Q: The target is an ASCH domain-containing protein from Hyphomicrobiales, possibly just one domain of it: MKSHSFLIFSIKPKWANMIAQGSKTYELRRRPPPQSAIGNVAFVYATAPSSQITCACRVDGILKDNKEELWHQVGDLTGCTKLEYDEYFRDKDVAYAVELKLLYVPIQNLHRQELKQKFGFTIPQSWRWADELKELIG

The starting minibinder is: QYFDEDGYFTEEFLEYLEEEMEEEMRNGRRSRRARRRRARRSRILAALREYLDPENEDYLFAI

Predicted complex (target, then binder):
Amino acid sequence: MKSHSFLIFSIKPKWANMIAQGSKTYELRRRPPPQSAIGNVAFVYATAPSSQITCACRVDGILKDNKEELWHQVGDLTGCTKLEYDEYFRDKDVAYAVELKLLYVPIQNLHRQELKQKFGFTIPQSWRWADELKELIG
Amino acid sequence: QYFDEDGYFTEEFLEYLEEEMEEEMRNGRRSRRARRRRARRSRILAALREYLDPENEDYLFAI
């Protein structure tokens, strides 16, 4: 069976906190998940020093546009400054934004070492499929 | 080993980075020890940057 229902993003604690607080609803990527990820649950792994999964979201959309137009459309919802945005996309003409809707569900907040022990967790380089983590919800 | 065959950080190196930053939090960010560890880590990453595929850096740089 080759279907996927879960994915996970590595996100620095600053922006992961903004997602959990509702002030950031678009996650920026140079290489996003495929369109088939829309509708799936995405966990947010807040990288070190947090080193834990902090929330779960639903992927509601994946936008592709030239980077100036994308900033106009969703820049206020990324949690980043224009300078941070331009730096991240500096050698790119095309940018992607993944729409994340925070889910208000019980989630087991486990630290990296416990995740590794229980599920064989590996730290996502950027994003990856994460069906092994489905038990964290519910 | 820092990189796999596709140019991504290995799991071992990502765990090293995670452990280094967690240790810095536990021991205070402004101590002389913490500054030296941070400088060493920065030198390692700078030495490796020439070999990084920019798209494989999202662990460090995604926003």
């Amino acid at each position: 069976m080759k279907s996927h229902s879960f994915l996970i993003f590595s996100i620095k604690p600053k922006w992961a906190n903004m997602i959990a607080q509702g002030s950031k609803t678009y996650e920026l990527r140079r290489r996003p998940p495929p369109q088939s990820a829309i509708g799936n649950v995405a966990f947010v792994y807040a990288t070190a020093p947090s080193s834990q999964i902090t929330c779960a979201c639903r992927v509601d959309g994946i936008l592709k546009d030239n980077k100036e137009e994308l900033w106009h459309q969703v820049g206020d919802l990324t949690g980043c400054t224009k300078l941070e945005y331009d730096e991240y996309f500096r050698d790119k003409d095309v940018a992607y934004a993944v729409e994340l809707k925070l889910l208000y569900v019980p989630i087991q907040n486990l630290h990296r070492q416990e995740l590794k022990q229980k599920f064989g967790f590996t730290i996502p380089q950027s994003w990856r499929w994460a069906d092994e983590l489905k038990e964290l919800i519910g | 080993q820092y990189f796999d065959e596709d140019g991504y950080f290995t799991e071992e190196f990502l765990e090293y980075l995670e452990e280094e930053m967690e240790e810095e939090m536990r021991n205070g960010r402004r101590s002389r020890r913490a500054r030296r560890r941070r400088a060493r880590r920065s030198r390692i990453l700078a030495a490796l940057r020439e070999y990084l595929d920019p798209e494989n850096e999202d662990y460090l740089f995604a926003i």

How does it sit on the target?

A: The structures and outcomes here all rest on computed interfaces, with nothing measured. The binder's first helix lies along target Ala48, Pro49 and Ile123, with its glutamates facing target Arg112 and Lys116. Its third helix runs past target Arg30, Arg31 and Gln125, and its last residue, Ile63, nestles among target Trp15, Leu28, Cys80 and Tyr88. The second helix stays mostly clear.

Q: What does E15M+E18K+D58R do?

A: It underperforms the starting design in silico, with no reliable pose. In the parent sequence, binder Glu15 and Glu18 form salt bridges with target Lys116 and Arg112, and binder Asp58 hydrogen-bonds to target Tyr88 and Ser126. Trading three acids for a methionine and two bases probably suits this positive surface poorly.

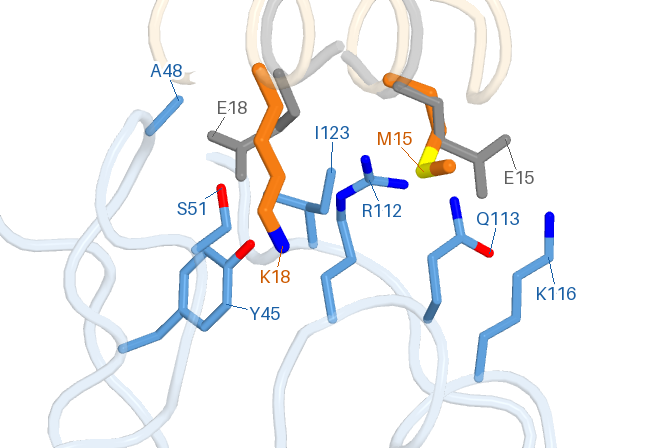
E18K and E15M near target Tyr45, Arg112 and Lys116, with old side chains gray, new ones orange and target residues blue. The close-ups each come from a single predicted structure, whose polar contacts are dashed; only those that persist from model to model count as bonds in the text.

Q: What about Y8F+F9Y?

A: This mutant underperforms in silico and cannot be placed with confidence. Both original loop residues rest against target Gln125, which also hydrogen-bonds to the backbone of binder Phe9. Those contacts don't explain why moving one hydroxyl should matter.

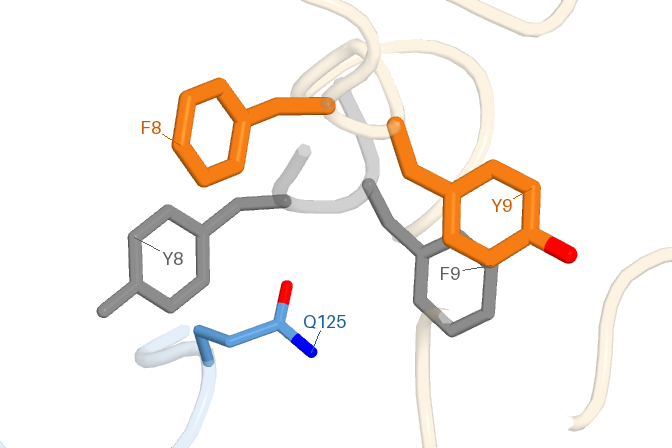
Y8F and F9Y beside target Gln125.

Q: And Y8W+E22D?

A: In silico it underperforms, leaving the pose uncertain. Binder Glu22 reaches target Ser51, His111 and Arg112, and a shorter aspartate may fall short of them. The bulkier Trp8, replacing a tyrosine against target Gln125, could also contribute.

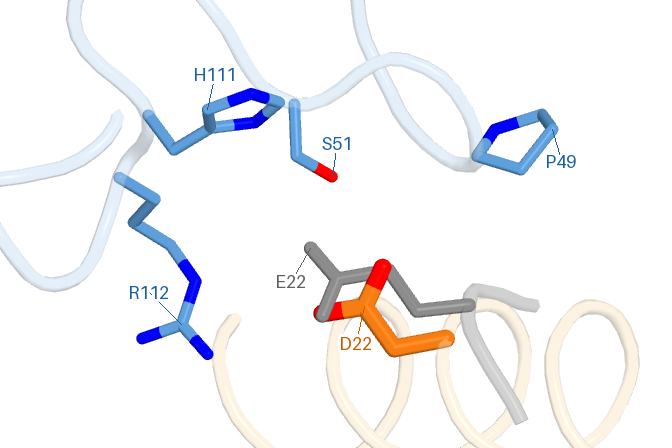
E22D with target Ser51, His111 and Arg112.

Q: How does E19D+I63V fare?

A: It outperforms the parent sequence in silico, and both replacements carry forward. Binder Glu19 only grazes target Arg112, whereas Asp19 forms a salt bridge with it. Binder Val63 keeps the contacts with target Trp15, Leu28, Cys80 and Tyr88, drops Glu84, and switches its backbone hydrogen bond from target Lys24 to Leu28. Either the added charge pair or the smaller hydrophobic group could be helping.

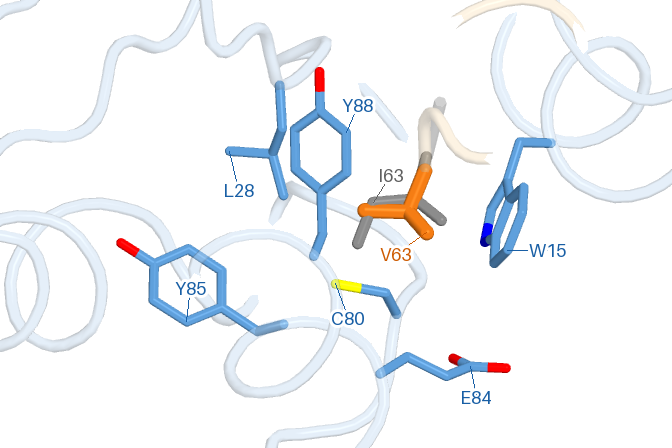
I63V among target Trp15, Leu28, Cys80 and Tyr88.

Q: What comes of E18N+E57Y?

A: The pair underperforms in silico, and no dependable pose emerges. Binder Glu18 hydrogen-bonds to target Tyr45, Ser51 and the Ala48 backbone while pairing with Arg112. Asparagine is shorter and neutral, so it probably cannot sustain that network. Binder Glu57, which hydrogen-bonds to target Gln125, is replaced too, so the cause isn't isolated.

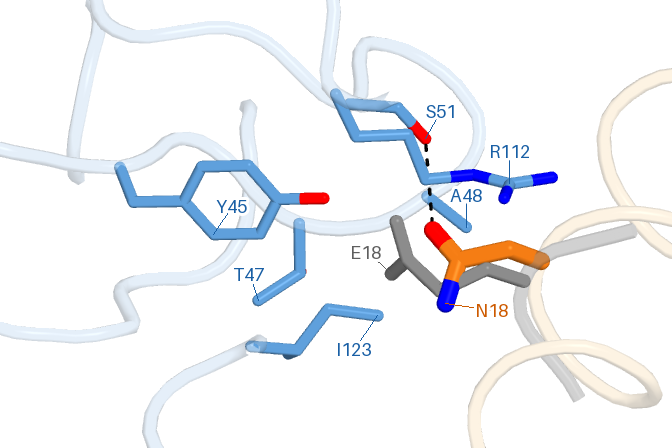
E18N with target Tyr45, Ala48, Ser51 and Arg112.

Q: What does E55D do?

A: It roughly matches the parent sequence in silico and is not kept. Binder position 55 trades a salt bridge with target Lys92 for one with Arg31. Binder Asp53 and Glu57 gain charge pairs, while binder Tyr8 and Ala62 lose contacts, so the changes may cancel.

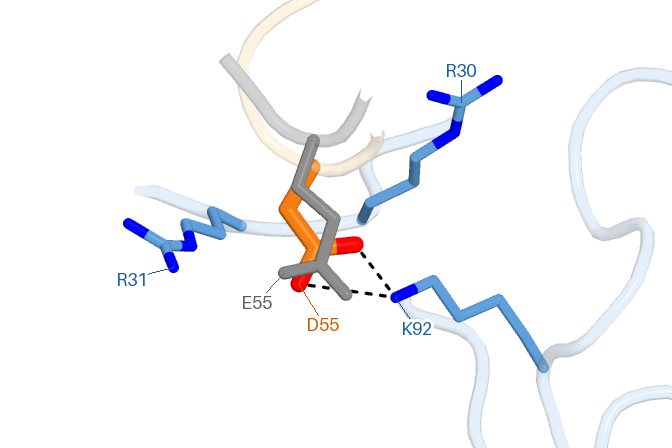
E55D near target Arg30, Arg31 and Lys92.

Q: And L14V+M21E+P54D?

A: In silico this mutant outperforms the parent sequence and takes its place. Binder Pro54 offers target Arg30 only a backbone hydrogen bond, but Asp54 forms salt bridges with both Arg30 and Lys92, while binder Glu55 gives up Lys92. Binder Val14 still touches target Ile123 and adds Gln125, and binder Glu21 rests on target Ala48 as the methionine does. An acid between two bases is a plausible source of the gain, though the three replacements aren't separated.

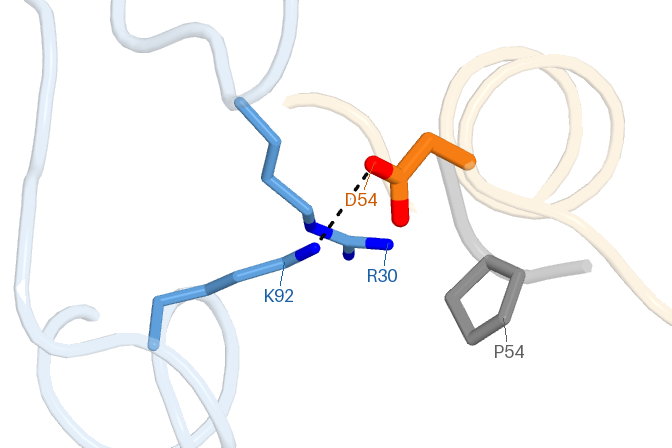
P54D with target Arg30 and Lys92.

Q: What does E55D do in this background?

A: Here it outperforms the parent sequence in silico and is retained. Binder Asp55 keeps the glutamate's salt bridge with target Arg31 and now touches Ser126, while binder Asp58 gains contact with target Tyr88. With binder Asp54 already engaging target Lys92, the shorter acid may fit better than before. The value of a replacement can depend on its neighbors.

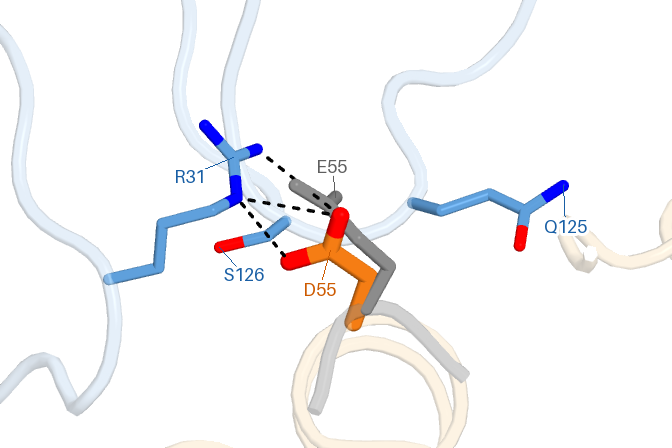
E55D with target Arg31, Gln125 and Ser126.

Q: How about Y8N?

A: The mutant is about level in silico, so Tyr8 stays. Binder Asn8 lies against target Gln125 just as the tyrosine does, suggesting that this contact needs no aromatic ring.

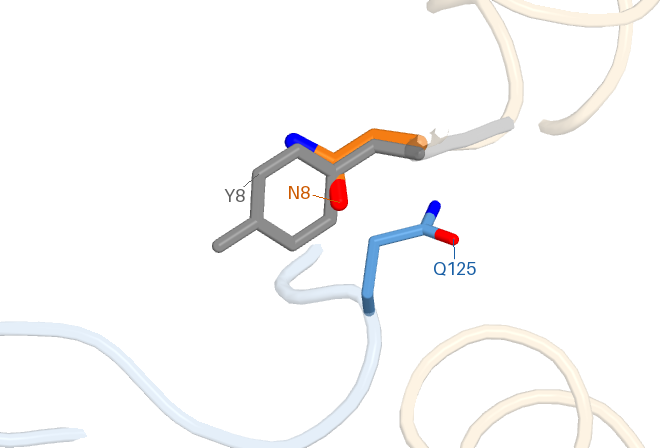
Y8N beside target Gln125.

Q: What happens with L45I+A62G?

A: It outperforms in silico and becomes the parent sequence. Binder position 45, in the second helix, has no lasting target contact with either side chain. Binder Ala62 brushes target Ser10, Lys12, Trp15, Glu27, Arg29 and Tyr88, whereas Gly62 brushes only Lys12 and Trp15. Binder Tyr59 gains a backbone hydrogen bond to target Lys12. Glycine may let the tail settle into a tight space, but its effect isn't isolated.

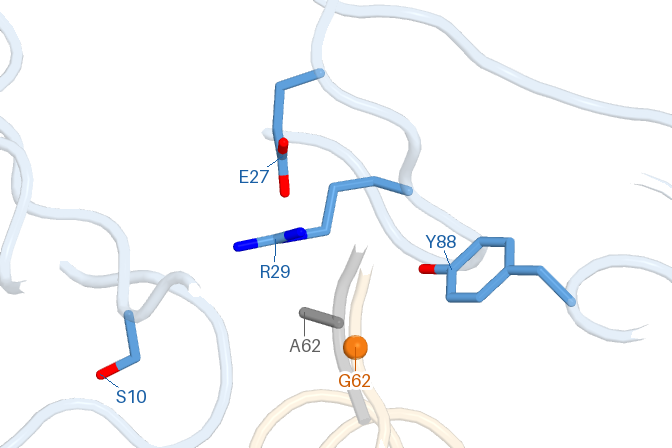
A62G near target Ser10, Glu27, Arg29 and Tyr88.

Q: And E24M+S42L+F61Y?

A: That combination underperforms by a wide margin in silico. Binder positions 24 and 42 make no persistent target contact before or after, and Tyr61 loses only the phenylalanine's faint touch on target Lys12. The contacts don't account for so large a drop.

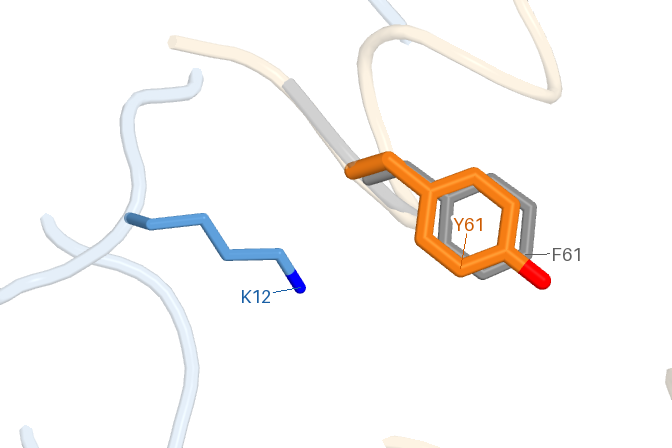
F61Y near target Lys12.

Q: What about Y8L+F9S+E15D?

A: It badly underperforms in silico, with no trustworthy pose. Serine removes the ring that binder Phe9 lays against target Gln125, and Asp15 may be too short to keep the glutamate's salt bridge with target Lys116. Since binder position 8 tolerates asparagine, those two are likelier causes than Leu8.

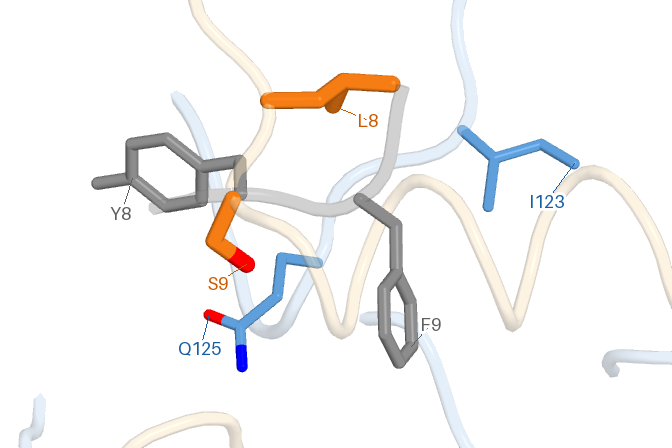
F9S and Y8L near target Ile123 and Gln125.

Q: What does N56A do?

A: This single replacement underperforms in silico. Binder Asn56 hydrogen-bonds to target Gln125, which alanine hardly reaches. Binder Tyr8 also loses Gln125, and binder Glu57 loses its salt bridge with target Arg30. New contacts along the first helix don't compensate, suggesting that the asparagine helps hold this region in place.

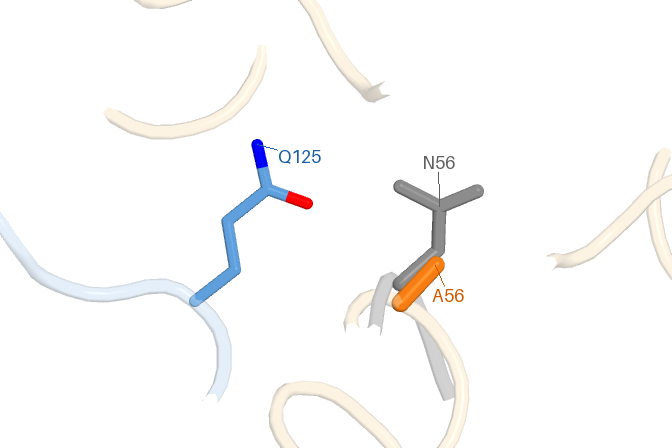
N56A beside target Gln125.

Q: How does E15A+E21M+E22M fare?

A: In silico it underperforms heavily. Binder Ala15 loses the salt bridge with target Lys116. Binder Met22 still touches target Pro49 but gives up the glutamate's bonds to Ser51, His111 and Arg112, and binder Glu18 loses its Arg112 salt bridge too. Binder Met21 keeps its contact with target Ala48, so the lost polar interactions are the likelier cause.

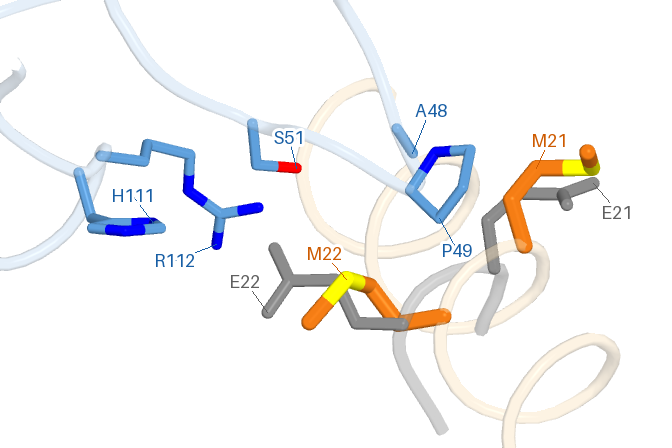
E22M and E21M with target Ala48, Pro49, Ser51, His111 and Arg112.

Q: And E11S+D58L+Y59N?

A: The mutant underperforms sharply in silico, and its pose shifts. In the parent sequence, binder Asp58 pairs with target Arg29 and Arg30 and hydrogen-bonds to Tyr88 and Ser126; Leu58 holds none of these. Binder Tyr59 lies on target Thr47, Ile123 and Gln125, whereas Asn59 moves to Arg30 and Tyr88. Binder Ser11 settles against target Thr122, but Glu18 loses target Tyr45 and Ser51. Removing two neighboring anchors probably unseats the binder.

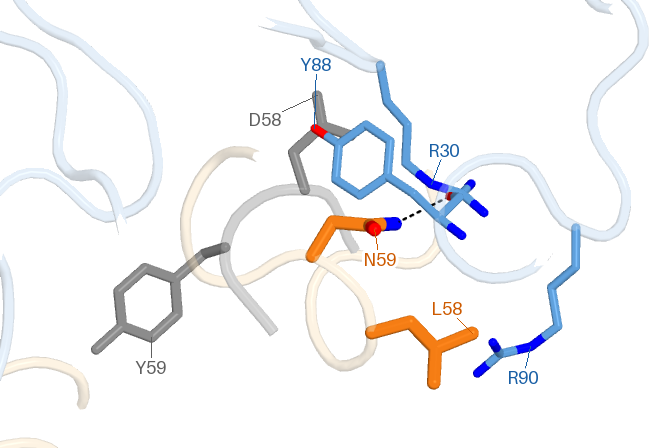
Y59N and D58L near target Arg30, Tyr88 and Arg90.

Q: What comes of E11P+N56A?

A: It underperforms in silico. Binder Ala56 again lacks the hydrogen bond to target Gln125, and Pro11 loses only the glutamate's glancing contacts with target Lys116 and Thr122. The result resembles N56A alone, so that replacement may be enough to explain it.

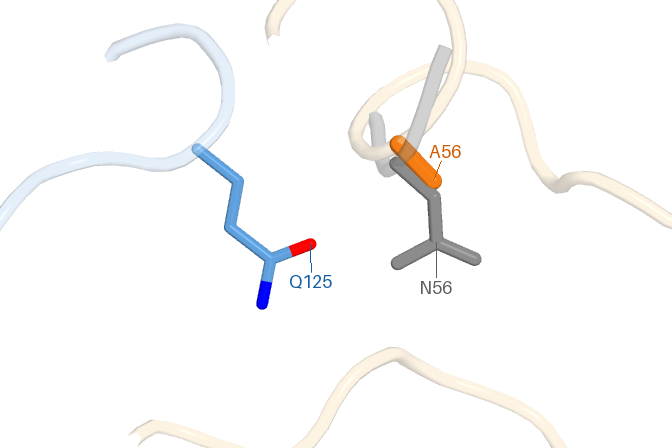
N56A next to target Gln125.

Q: What about Y8S+E21K+E22R?

A: This mutant underperforms severely in silico, and its placement is unresolved. Binder Arg22 puts a positive charge where the glutamate pairs with target Arg112, and Lys21 adds another at the position facing target Ala48. Repulsion seems a likelier cause than Ser8 replacing the tyrosine against target Gln125.

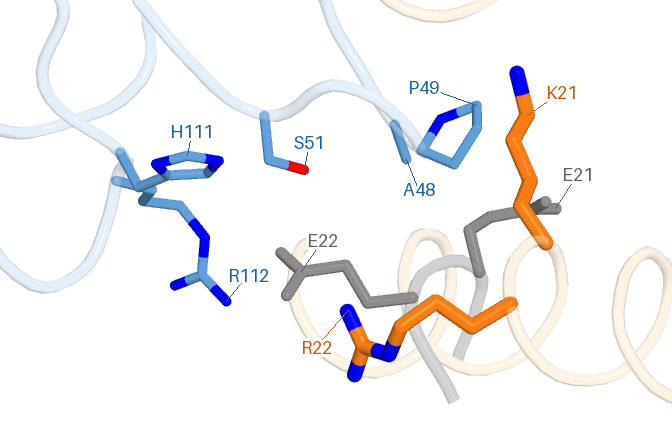
E22R and E21K near target Ala48, His111 and Arg112.

Q: And F9M+S42L?

A: In silico, the pair underperforms by a long way. Binder Met9 keeps the phenylalanine's packing and backbone hydrogen bond with target Gln125, although binder Tyr8 loses that residue. Binder position 42 still makes no lasting contact, so the interface explains little. Both mutants carrying S42L fare very poorly, hinting at an effect on the binder's own fold, but neither isolates it.

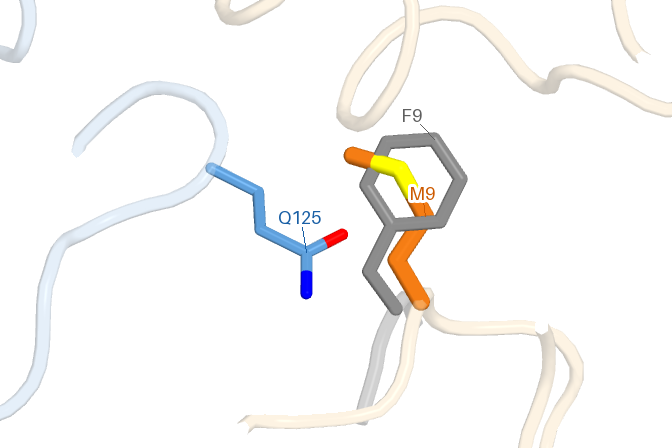
F9M beside target Gln125.

Q: What does D58I+Y59M do?

A: It greatly underperforms in silico, without a credible pose. Binder Ile58 cannot supply the aspartate's salt bridges with target Arg29 and Arg30, and Met59 lacks the ring that rests on target Thr47, Ile123 and Gln125. Hydrophobic side chains alone seem insufficient here.

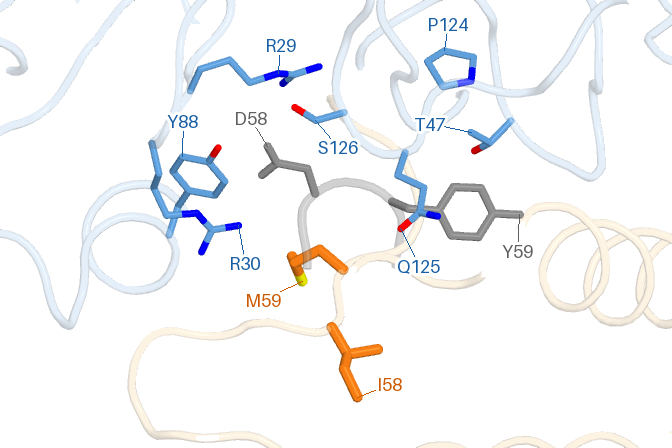
D58I and Y59M with target Arg29, Arg30, Thr47, Tyr88 and Gln125.

Q: Which design comes out best overall?

A: The one carrying L14V+E19D+M21E+L45I+P54D+E55D+A62G+I63V. It far outperforms the starting design in silico, with a confidently predicted interface.

Its sequence is: QYFDEDGYFTEEFVEYLEDEEEEEMRNGRRSRRARRRRARRSRIIAALREYLDDDNEDYLFGV

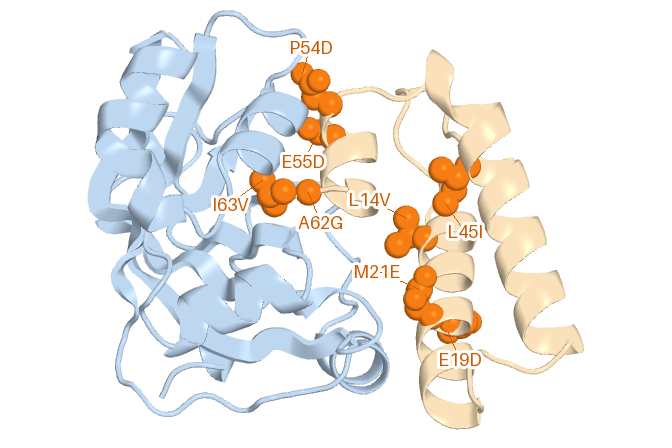
The final complex, with the target pale blue, the binder pale orange and side chains that differ from the start as orange spheres.

Q: What does this target want from a binder?

A: The predictions favor acids facing two positive patches. On the first helix, binder Glu15, Glu18, Asp19 and Glu22 meet target Lys116 and Arg112, with the long glutamates at 18 and 22 also hydrogen-bonding to nearby polar residues. On the third, binder Asp54, Asp55, Glu57 and Asp58 engage target Arg29, Arg30, Arg31, Arg90 and Lys92.

Around target Gln125, they favor a hydrogen-bonding asparagine at binder position 56 and the aromatic Phe9 and Tyr59, while position 8 also accepts asparagine. At the tail, the favored design has a small Gly62 and a compact, hydrophobic Val63 against target Trp15, Leu28, Cys80 and Tyr88.

They disfavor alanine at binder position 56, and mutants that neutralize or reverse the acids at 15, 18, 22 or 58, shorten those glutamates, or replace Phe9 or Tyr59. Leucine at 42 is suspect despite lying off the interface. Apart from N56A, these warnings come from combined replacements, so each position's share remains uncertain.